Substitutions in an antibody Fv modelled against a Bacteroidota endonuclease

The starting design is an antibody Fv whose heavy chain (HC) and light chain (LC) sit across the strands and neighbouring helices of an endonuclease from Bacteroidota. All structures and effects here are computed rather than measured, with each effect coming from a comparison of predicted interfaces. Residues are numbered sequentially along each chain, without an antibody numbering scheme.

Target: MSEQQPYTVYALESESSGMLYIGFTEDVTRRLREHNAGKSKFTKGYRPWKLVYTEVVFGRKEARNREKFLKTSSGKKWLKEILKDGPIVQGIPASSADRE

Starting design: VH: DVQLQESGPSLVKPSQTLSLTCSVTGDSIGMIGWSWIRKFPGNRLEYMGFVTYSGQALYNPSLKSRISITRDTSKNQYYLDLNSVTTEDTATYYCANGQLVYWGQGTLVTVSA VL: DIVLTQSPATLSVTPGNSVSLSCRASQSVDIFLHWYQQKSHESPRLLIKYADQRASGIPSRFSGSGSGTDFTLSINSVETEDFGMYFCQQSYKFPFTFGGGTKLEIK

Here is the predicted structure of the unmutated complex.
Amino acid sequence: MSEQQPYTVYALESESSGMLYIGFTEDVTRRLREHNAGKSKFTKGYRPWKLVYTEVVFGRKEARNREKFLKTSSGKKWLKEILKDGPIVQGIPASSADRE
Amino acid sequence: DVQLQESGPSLVKPSQTLSLTCSVTGDSIGMIGWSWIRKFPGNRLEYMGFVTYSGQALYNPSLKSRISITRDTSKNQYYLDLNSVTTEDTATYYCANGQLVYWGQGTLVTVSA
Amino acid sequence: DIVLTQSPATLSVTPGNSVSLSCRASQSVDIFLHWYQQKSHESPRLLIKYADQRASGIPSRFSGSGSGTDFTLSINSVETEDFGMYFCQQSYKFPFTFGGGTKLEIK
């Protein structure tokens, strides 16, 4: 069941613009280094990038499907909400302003 | 906001199966991955395994033959089954999301005759 | 498995002073090192993700640094609410692992 090749589905946030870039890879360490070295035309103009999200999935098709969802406007909106909701997980939100 | 709550027995006999439920509110469990972690007496934490957003699981090799993590998206719950327990499985069990940001409050399970 | 060794095991500090907690990995974990706080009778609380990024809602007195094998959690001007256990955790290679913890206590 979980014996397919693992992939990391990841999100980068541009430090200069706040833009999110979504990808998947077998080697996120190498891929992040490549993005910050300007080796991808879609990401070099918004360097530097920081890694803000990772998840493990199994199988290339599953990783591509997850990447496609996270690239949608609703997927990115959901991801930004998850990235905002840090250590308040004990049932009480950090601030009511964060719900706006 | 996402909230997690562990439930299940607090006492299990050796050789039995430890079964726990994590109930999730505030988001659908199908949107992200979910984990089980345990803390032994003496403050040692062990990552037990996770289930992906699509229901695929990966287990710590130390537990592979004994552990199962499953879910029921219609109930917004996911589960831990740990077979053939011994007293060494006595620990506080936590459910958490895959990135270990949202944690339940923990439930102590004692394995004793 | 990747072993995370935290030092010191216990750190006594007077509120208002600053401290640094160490986490050393048995092999490189790149930036995939995270820090948690756990107070008595509570669940772990994420402080720092990916070595140096404060989690949402975490006071600016907490900061993280390092990459590879050597990581530091710094707490400037420790407050009484900061006492408790601190754990590092790596997400570089499965199985993910935790350090043995540092207890921060009042001097």

The second HC loop, CDR-H2, surrounds target V56, V57 and F58 and hydrogen-bonds to target E62, while CDR-H1 lies against target W78. HC Q99 and LC Y50 meet the strand running from target L51 to T54, and CDR-L1 reaches target V28 and T29. Each variant is built on and compared with the incumbent, the best design so far.

The first variant is HC G98S/LC F96W, and its predicted effect is positive. Neither original residue has a consistent contact with the target, and the new serine in CDR-H3 has none either. The tryptophan in CDR-L3, however, reaches target V56 as the Fv repositions. A larger ring covering a hydrophobic strand residue is a plausible source of the gain, although the two substitutions are not tested separately. Both enter the incumbent.

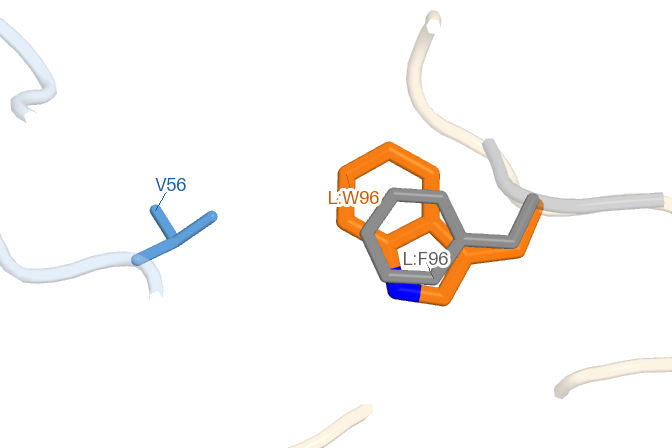
LC F96W beside target V56, with the old side chain in gray, the new one in orange and target residues in blue. In every panel, a dashed line is a polar contact in that particular model; the text follows the consensus of the predictions, so the two can differ.

For HC M31I/LC F32L, the predicted effect is positive. In CDR-H1, isoleucine keeps the backbone hydrogen bond to target R66 and the contact with target W78, but gives up target F69. In CDR-L1, leucine stays against target V28 and trades target L51 for T29. The Fv moves, HC Y102 loses a hydrogen bond to the target I82 backbone, and LC D30 exchanges its hydrogen bond to target T29 for a salt bridge with target R33. The smaller residue at LC 32 may allow that charge pair to form, but the credit belongs to the substitutions jointly. Both are carried forward.

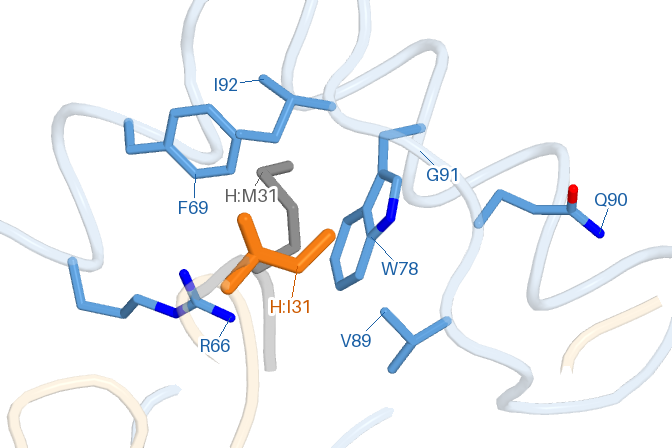
HC M31I, shown with target R66, F69, W78 and V89 to I92.

HC F50D/HC Y53F comes out about neutral in the prediction. Both positions are in CDR-H2. The aspartate gives up the phenylalanine's contacts with target V56 and F58. At HC 53, the ring stays against target V57 and R66 but, without its hydroxyl, no longer bonds to the target E62 backbone. In the altered arrangement HC Q56 bonds to the target F58 backbone and HC V101 meets target I82, which may offset the losses. The incumbent stands.

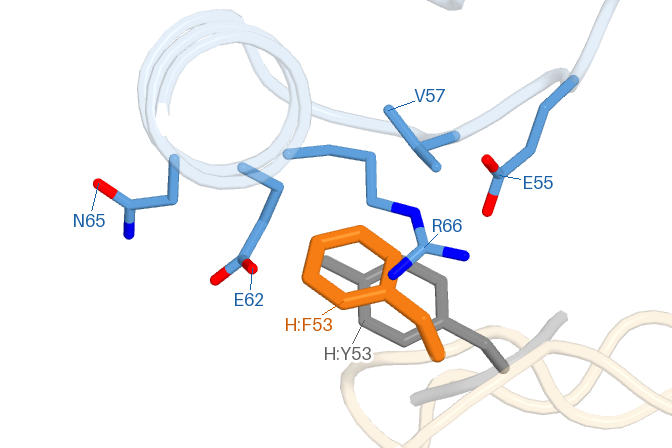
HC Y53F, shown with target E55, V57, E62, N65 and R66.

With HC Y102F/LC Y50H, the predicted effect is strongly negative. In the incumbent, LC Y50 of CDR-L2 lies along target L51, V52, Y53 and T54, and hydrogen-bonds to both the backbone and side chain of T54. The smaller histidine instead bonds to the backbones of target L51 and V89 and rests against V89, in the target's C-terminal tail. HC F102 in CDR-H3 gains contacts with target I82 and D85, where the tyrosine had nothing consistent. The lost grip on the strand seems the likelier cause, and the pair is dropped.

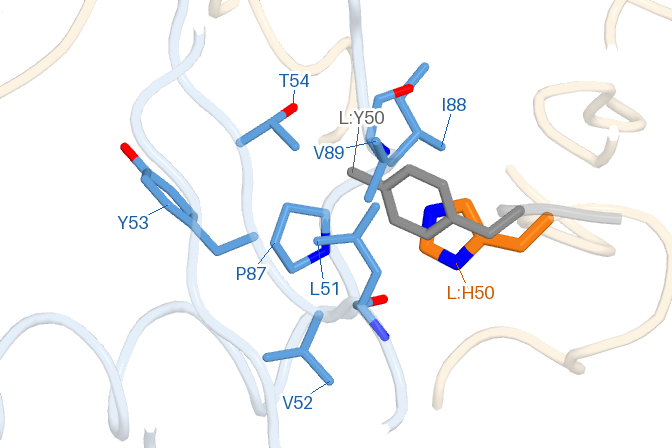
LC Y50H, shown with target L51 to T54 and P87 to V89.

The predicted effect of HC S54R/LC Y50M is negative. Arginine in CDR-H2 turns the serine's hydrogen bond to target E62 into a salt bridge, which looks attractive in isolation. Methionine, though, cannot reproduce the tyrosine's bonds to target T54, and touches target L51, P87 and V89 instead. HC Q99 also leaves target Y53 for the tail residues I88 to Q90. Tail contacts appear to be a poor exchange for strand contacts, and neither substitution is kept.

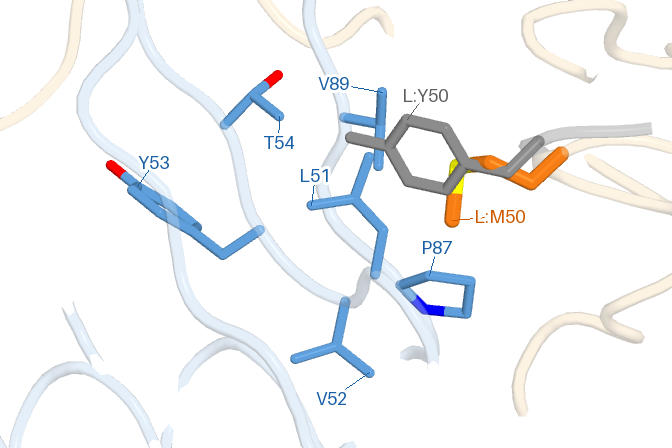
LC Y50M, shown with target L51 to T54, P87 and V89.

LC L32M/LC Y50K has a large negative predicted effect. Methionine keeps target T29 but loses V28, and picks up target V89 to G91. Lysine bonds to the target L51 backbone and touches target V89, without the tyrosine's broad cover of the strand. LC W96 also loses target V56. Every replacement of LC Y50 has come with a second substitution, but the shared pattern suggests that a flat ring carrying a hydroxyl suits this strand especially well. The incumbent is unchanged.

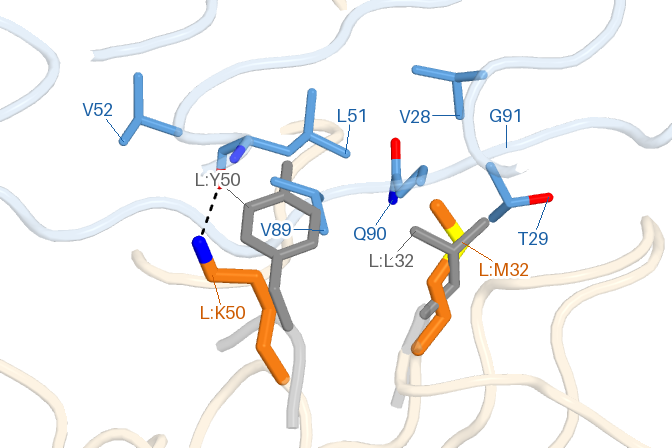
LC L32M/LC Y50K, shown with target V28, T29, L51, V52 and V89 to G91.

Next comes HC F50Y/LC K49S, whose predicted effect is strongly negative. The tyrosine keeps target V56 and adds a hydrogen bond to its backbone, but loses target F58. LC K49, a framework residue, had bonded to the target V52 backbone, whereas the short serine only grazes target P87. Next door, LC Y50 loses target Y53. Since HC F50 was replaced earlier without a net penalty, suspicion falls on the missing lysine, though a poorly accommodated hydroxyl could also contribute. The pair is discarded.

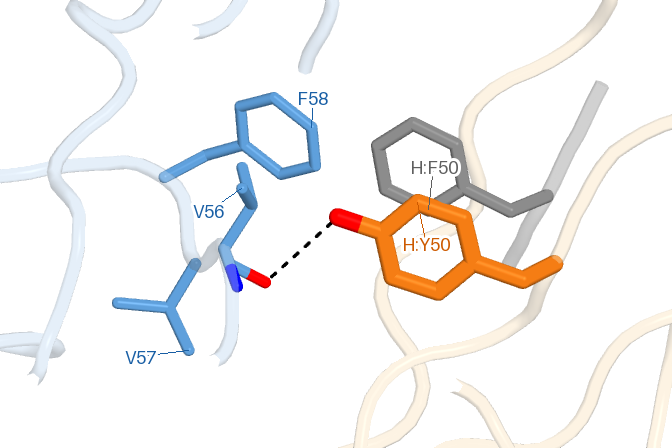
HC F50Y, shown with target V56, V57 and F58.

LC S56G alone leaves the prediction essentially unchanged. The CDR-L2 serine had rested against target K84 and bonded to its backbone, while glycine merely brushes target K84 to G86. Elsewhere, LC I31 gains target L51. The serine's contact with this loop seems to contribute little, and the incumbent stays.

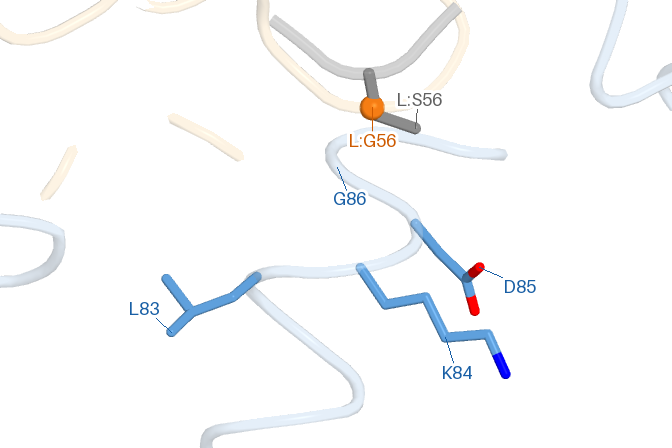
LC S56G, shown with target L83 to G86.

For HC Y53I, the predicted effect is negative. Tyrosine spans target V57, E62 and R66 and bonds to the E62 backbone. Isoleucine retains only R66, and the Fv shifts. Phenylalanine was tolerated here as part of a pair, so the reach of an aromatic ring may matter more than the hydroxyl. The tyrosine is retained.

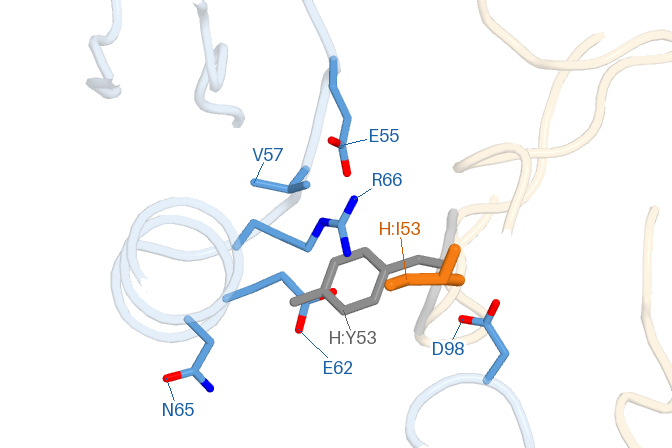
HC Y53I, shown with target E55, V57, E62, N65, R66 and D98.

HC T52F gives a strongly negative predicted effect. The CDR-H2 threonine sits against target F58, and with phenylalanine in its place the complex can no longer be modelled with confidence, so there are no dependable new contacts to interpret. One reasonable inference is that a bulky ring does not fit in a loop already gathered closely around F58. It is not adopted.

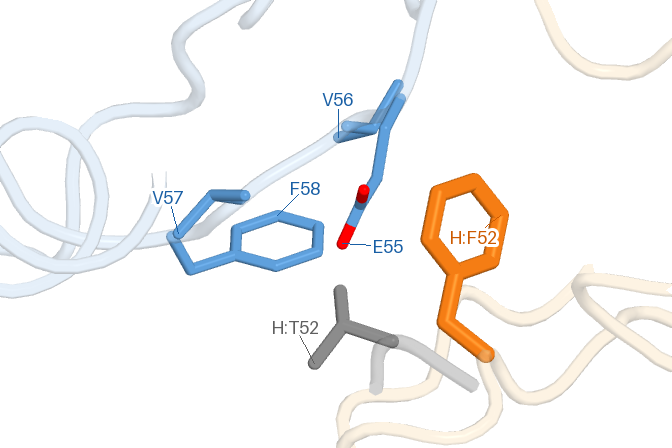
HC T52F, shown with target E55 to F58.

With HC L58Y, the predicted effect is negligible. Leucine and tyrosine both lie against target F58, and the variant adds a bond from HC Q56 to the F58 backbone and a contact between LC I31 and target L51. This side of CDR-H2 apparently has room for a ring but gains nothing overall from it. The incumbent keeps its leucine.

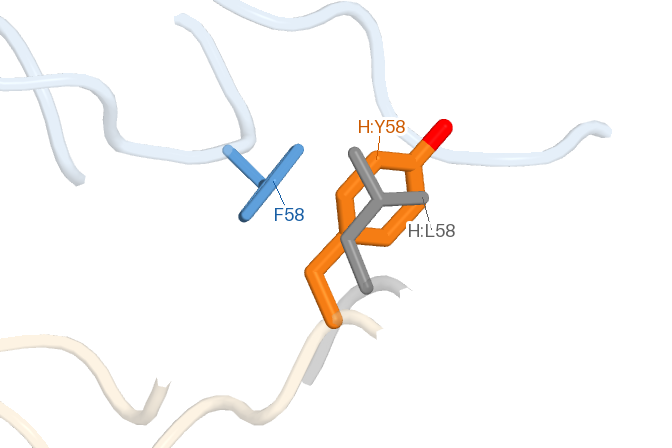
HC L58Y, shown with target F58.

The predicted effect of LC L32V is large and negative. Leucine touches target V28 and T29 at the start of a helix, whereas valine makes only glancing contact with T29, and the Fv settles differently. Valine is one carbon shorter and branches next to the backbone, so it probably cannot fill the same space. Leucine stays.

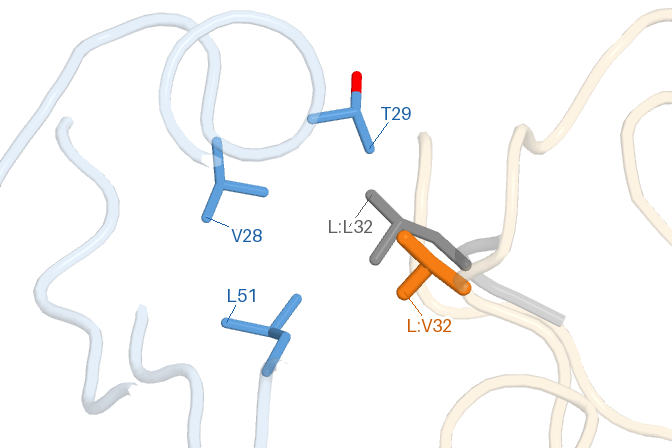
LC L32V, shown with target V28, T29 and L51.

For HC S98E, the predicted effect is positive. Where serine had no lasting contact, glutamate lies against target E55 and hydrogen-bonds to the target V56 backbone. Two nearby acids would normally repel, so the backbone bond and the accompanying repositioning presumably outweigh that cost. HC I29 and HC Y102 now meet target W78, and HC V101 meets target I82, while HC I31 leaves W78 and HC S54 loses its bond to target E62. This variant becomes the incumbent.

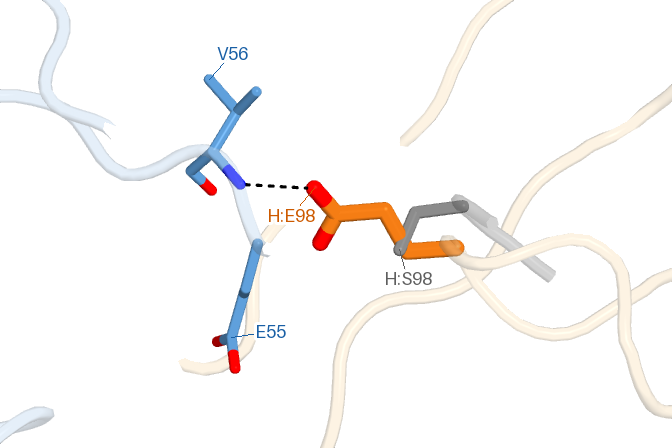
HC S98E, shown with target E55 and V56.

HC I32L/HC Q56N is negative in its predicted effect. Leucine in CDR-H1 still touches target W78, as isoleucine did, but HC I29 and HC Y102 both lose that tryptophan, and Y102 also loses a bond to the target E81 backbone. In CDR-H2, the shorter asparagine bonds to target E62 in place of the glutamine's bond to target Q4 and contact with target F58. Either set of losses could be responsible, and the pair is set aside.

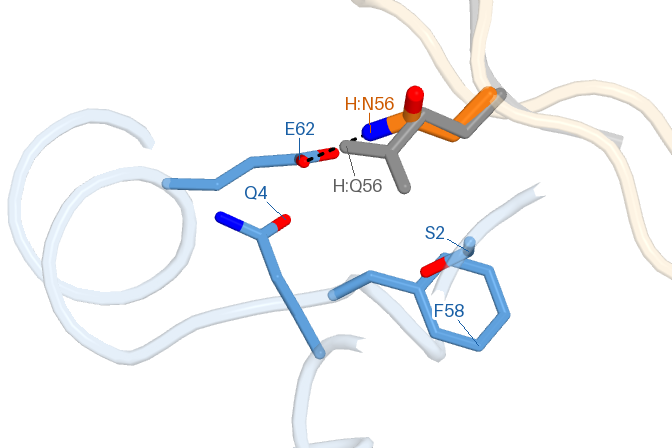
HC Q56N, shown with target S2, Q4, F58 and E62.

LC S56Y has no appreciable predicted effect. Tyrosine keeps the contact with target K84 but lacks the backbone hydrogen bond to target D85 that serine makes in this incumbent, while HC Y102 gains a contact with target E81. With both glycine and tyrosine tolerated, the position looks permissive. Serine remains.

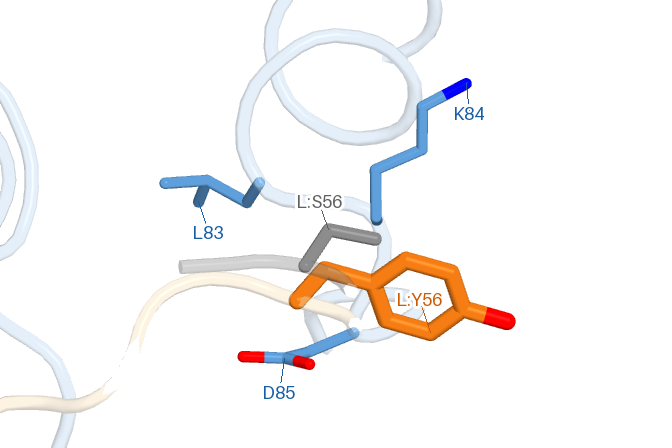
LC S56Y, shown with target L83, K84 and D85.

In HC Y53R/LC S56Y, the predicted effect is negative. The LC tyrosine lies along target K84 to G86. Arginine at HC 53 loses target V57 and both hydrogen bonds to target E62, and puts its positive charge beside target R66. As the Fv moves, HC I31 also loses its backbone bond to R66. Because LC S56Y was neutral alone, the arginine is the probable cause, through lost ring contacts and charge repulsion. Neither is carried forward.

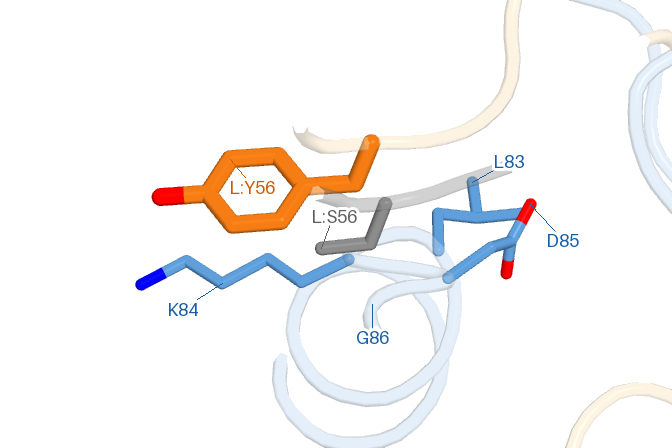
LC S56Y, shown with target L83 to G86.

HC I32L on its own has a negative predicted effect. Leucine again touches target W78 while HC I29 and HC Y102 lose it, and LC S56 loses its bond to target D85. This substitution is therefore enough to disturb the group around W78, and it could account for the earlier result with HC Q56N. Isoleucine's branching may help to hold its neighbours in place, and it is retained.

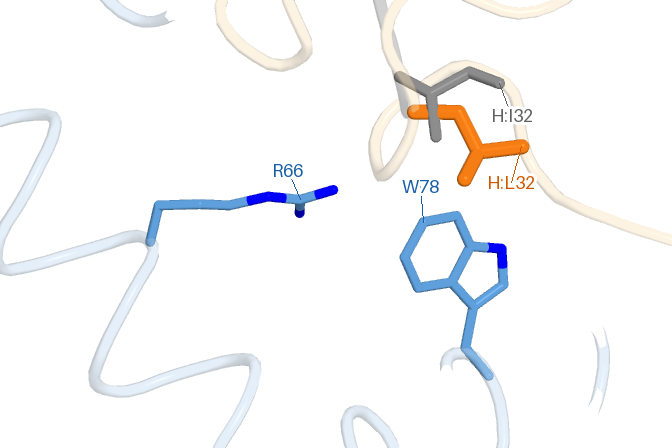
HC I32L, shown with target R66 and W78.

The best design overall is the incumbent established by HC S98E. Relative to the start it carries HC M31I/HC G98E/LC F32L/LC F96W. Together these have a large positive predicted effect, and the interface is modelled with confidence.

Final design: VH: DVQLQESGPSLVKPSQTLSLTCSVTGDSIGIIGWSWIRKFPGNRLEYMGFVTYSGQALYNPSLKSRISITRDTSKNQYYLDLNSVTTEDTATYYCANEQLVYWGQGTLVTVSA VL: DIVLTQSPATLSVTPGNSVSLSCRASQSVDILLHWYQQKSHESPRLLIKYADQRASGIPSRFSGSGSGTDFTLSINSVETEDFGMYFCQQSYKFPWTFGGGTKLEIK

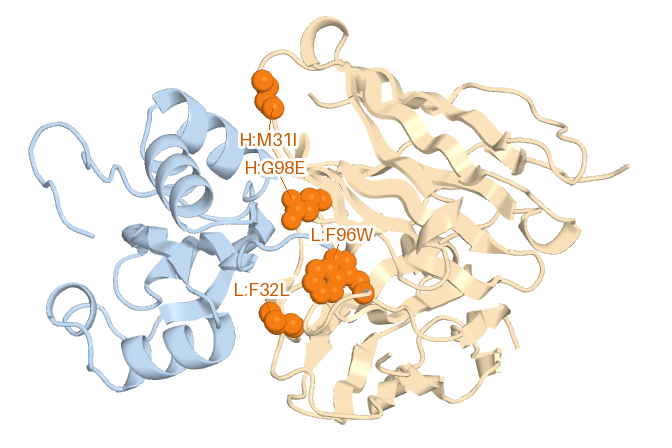
The whole final complex, with the target in pale blue, the binder in pale orange and side chains that differ from the start as orange spheres.

The predictions favor a binder that holds the target's strand from L51 to F58. That means tyrosine at LC 50 and glutamine at HC 99 bonding around target Y53 and T54, and glutamate at HC 98 reaching the target V56 backbone. Tryptophan at LC 96 and lysine at LC 49 also appear useful, though neither was tested alone. Around the strand, the predictions favor a small residue at HC 52 beside target F58, an aromatic ring at HC 53 between target V57 and R66, and isoleucine at HC 32, with HC I29 and HC Y102, against target W78. Leucine suits LC 32 near target T29, alongside the salt bridge from LC D30 to target R33. LC 56 and HC 58 accept the alternatives tried.

The changes to avoid, according to the predictions, are bulk at HC 52, isoleucine or a positive charge at HC 53, leucine at HC 32, a shorter side chain at LC 32, and any that trade the strand for contacts with the target's tail.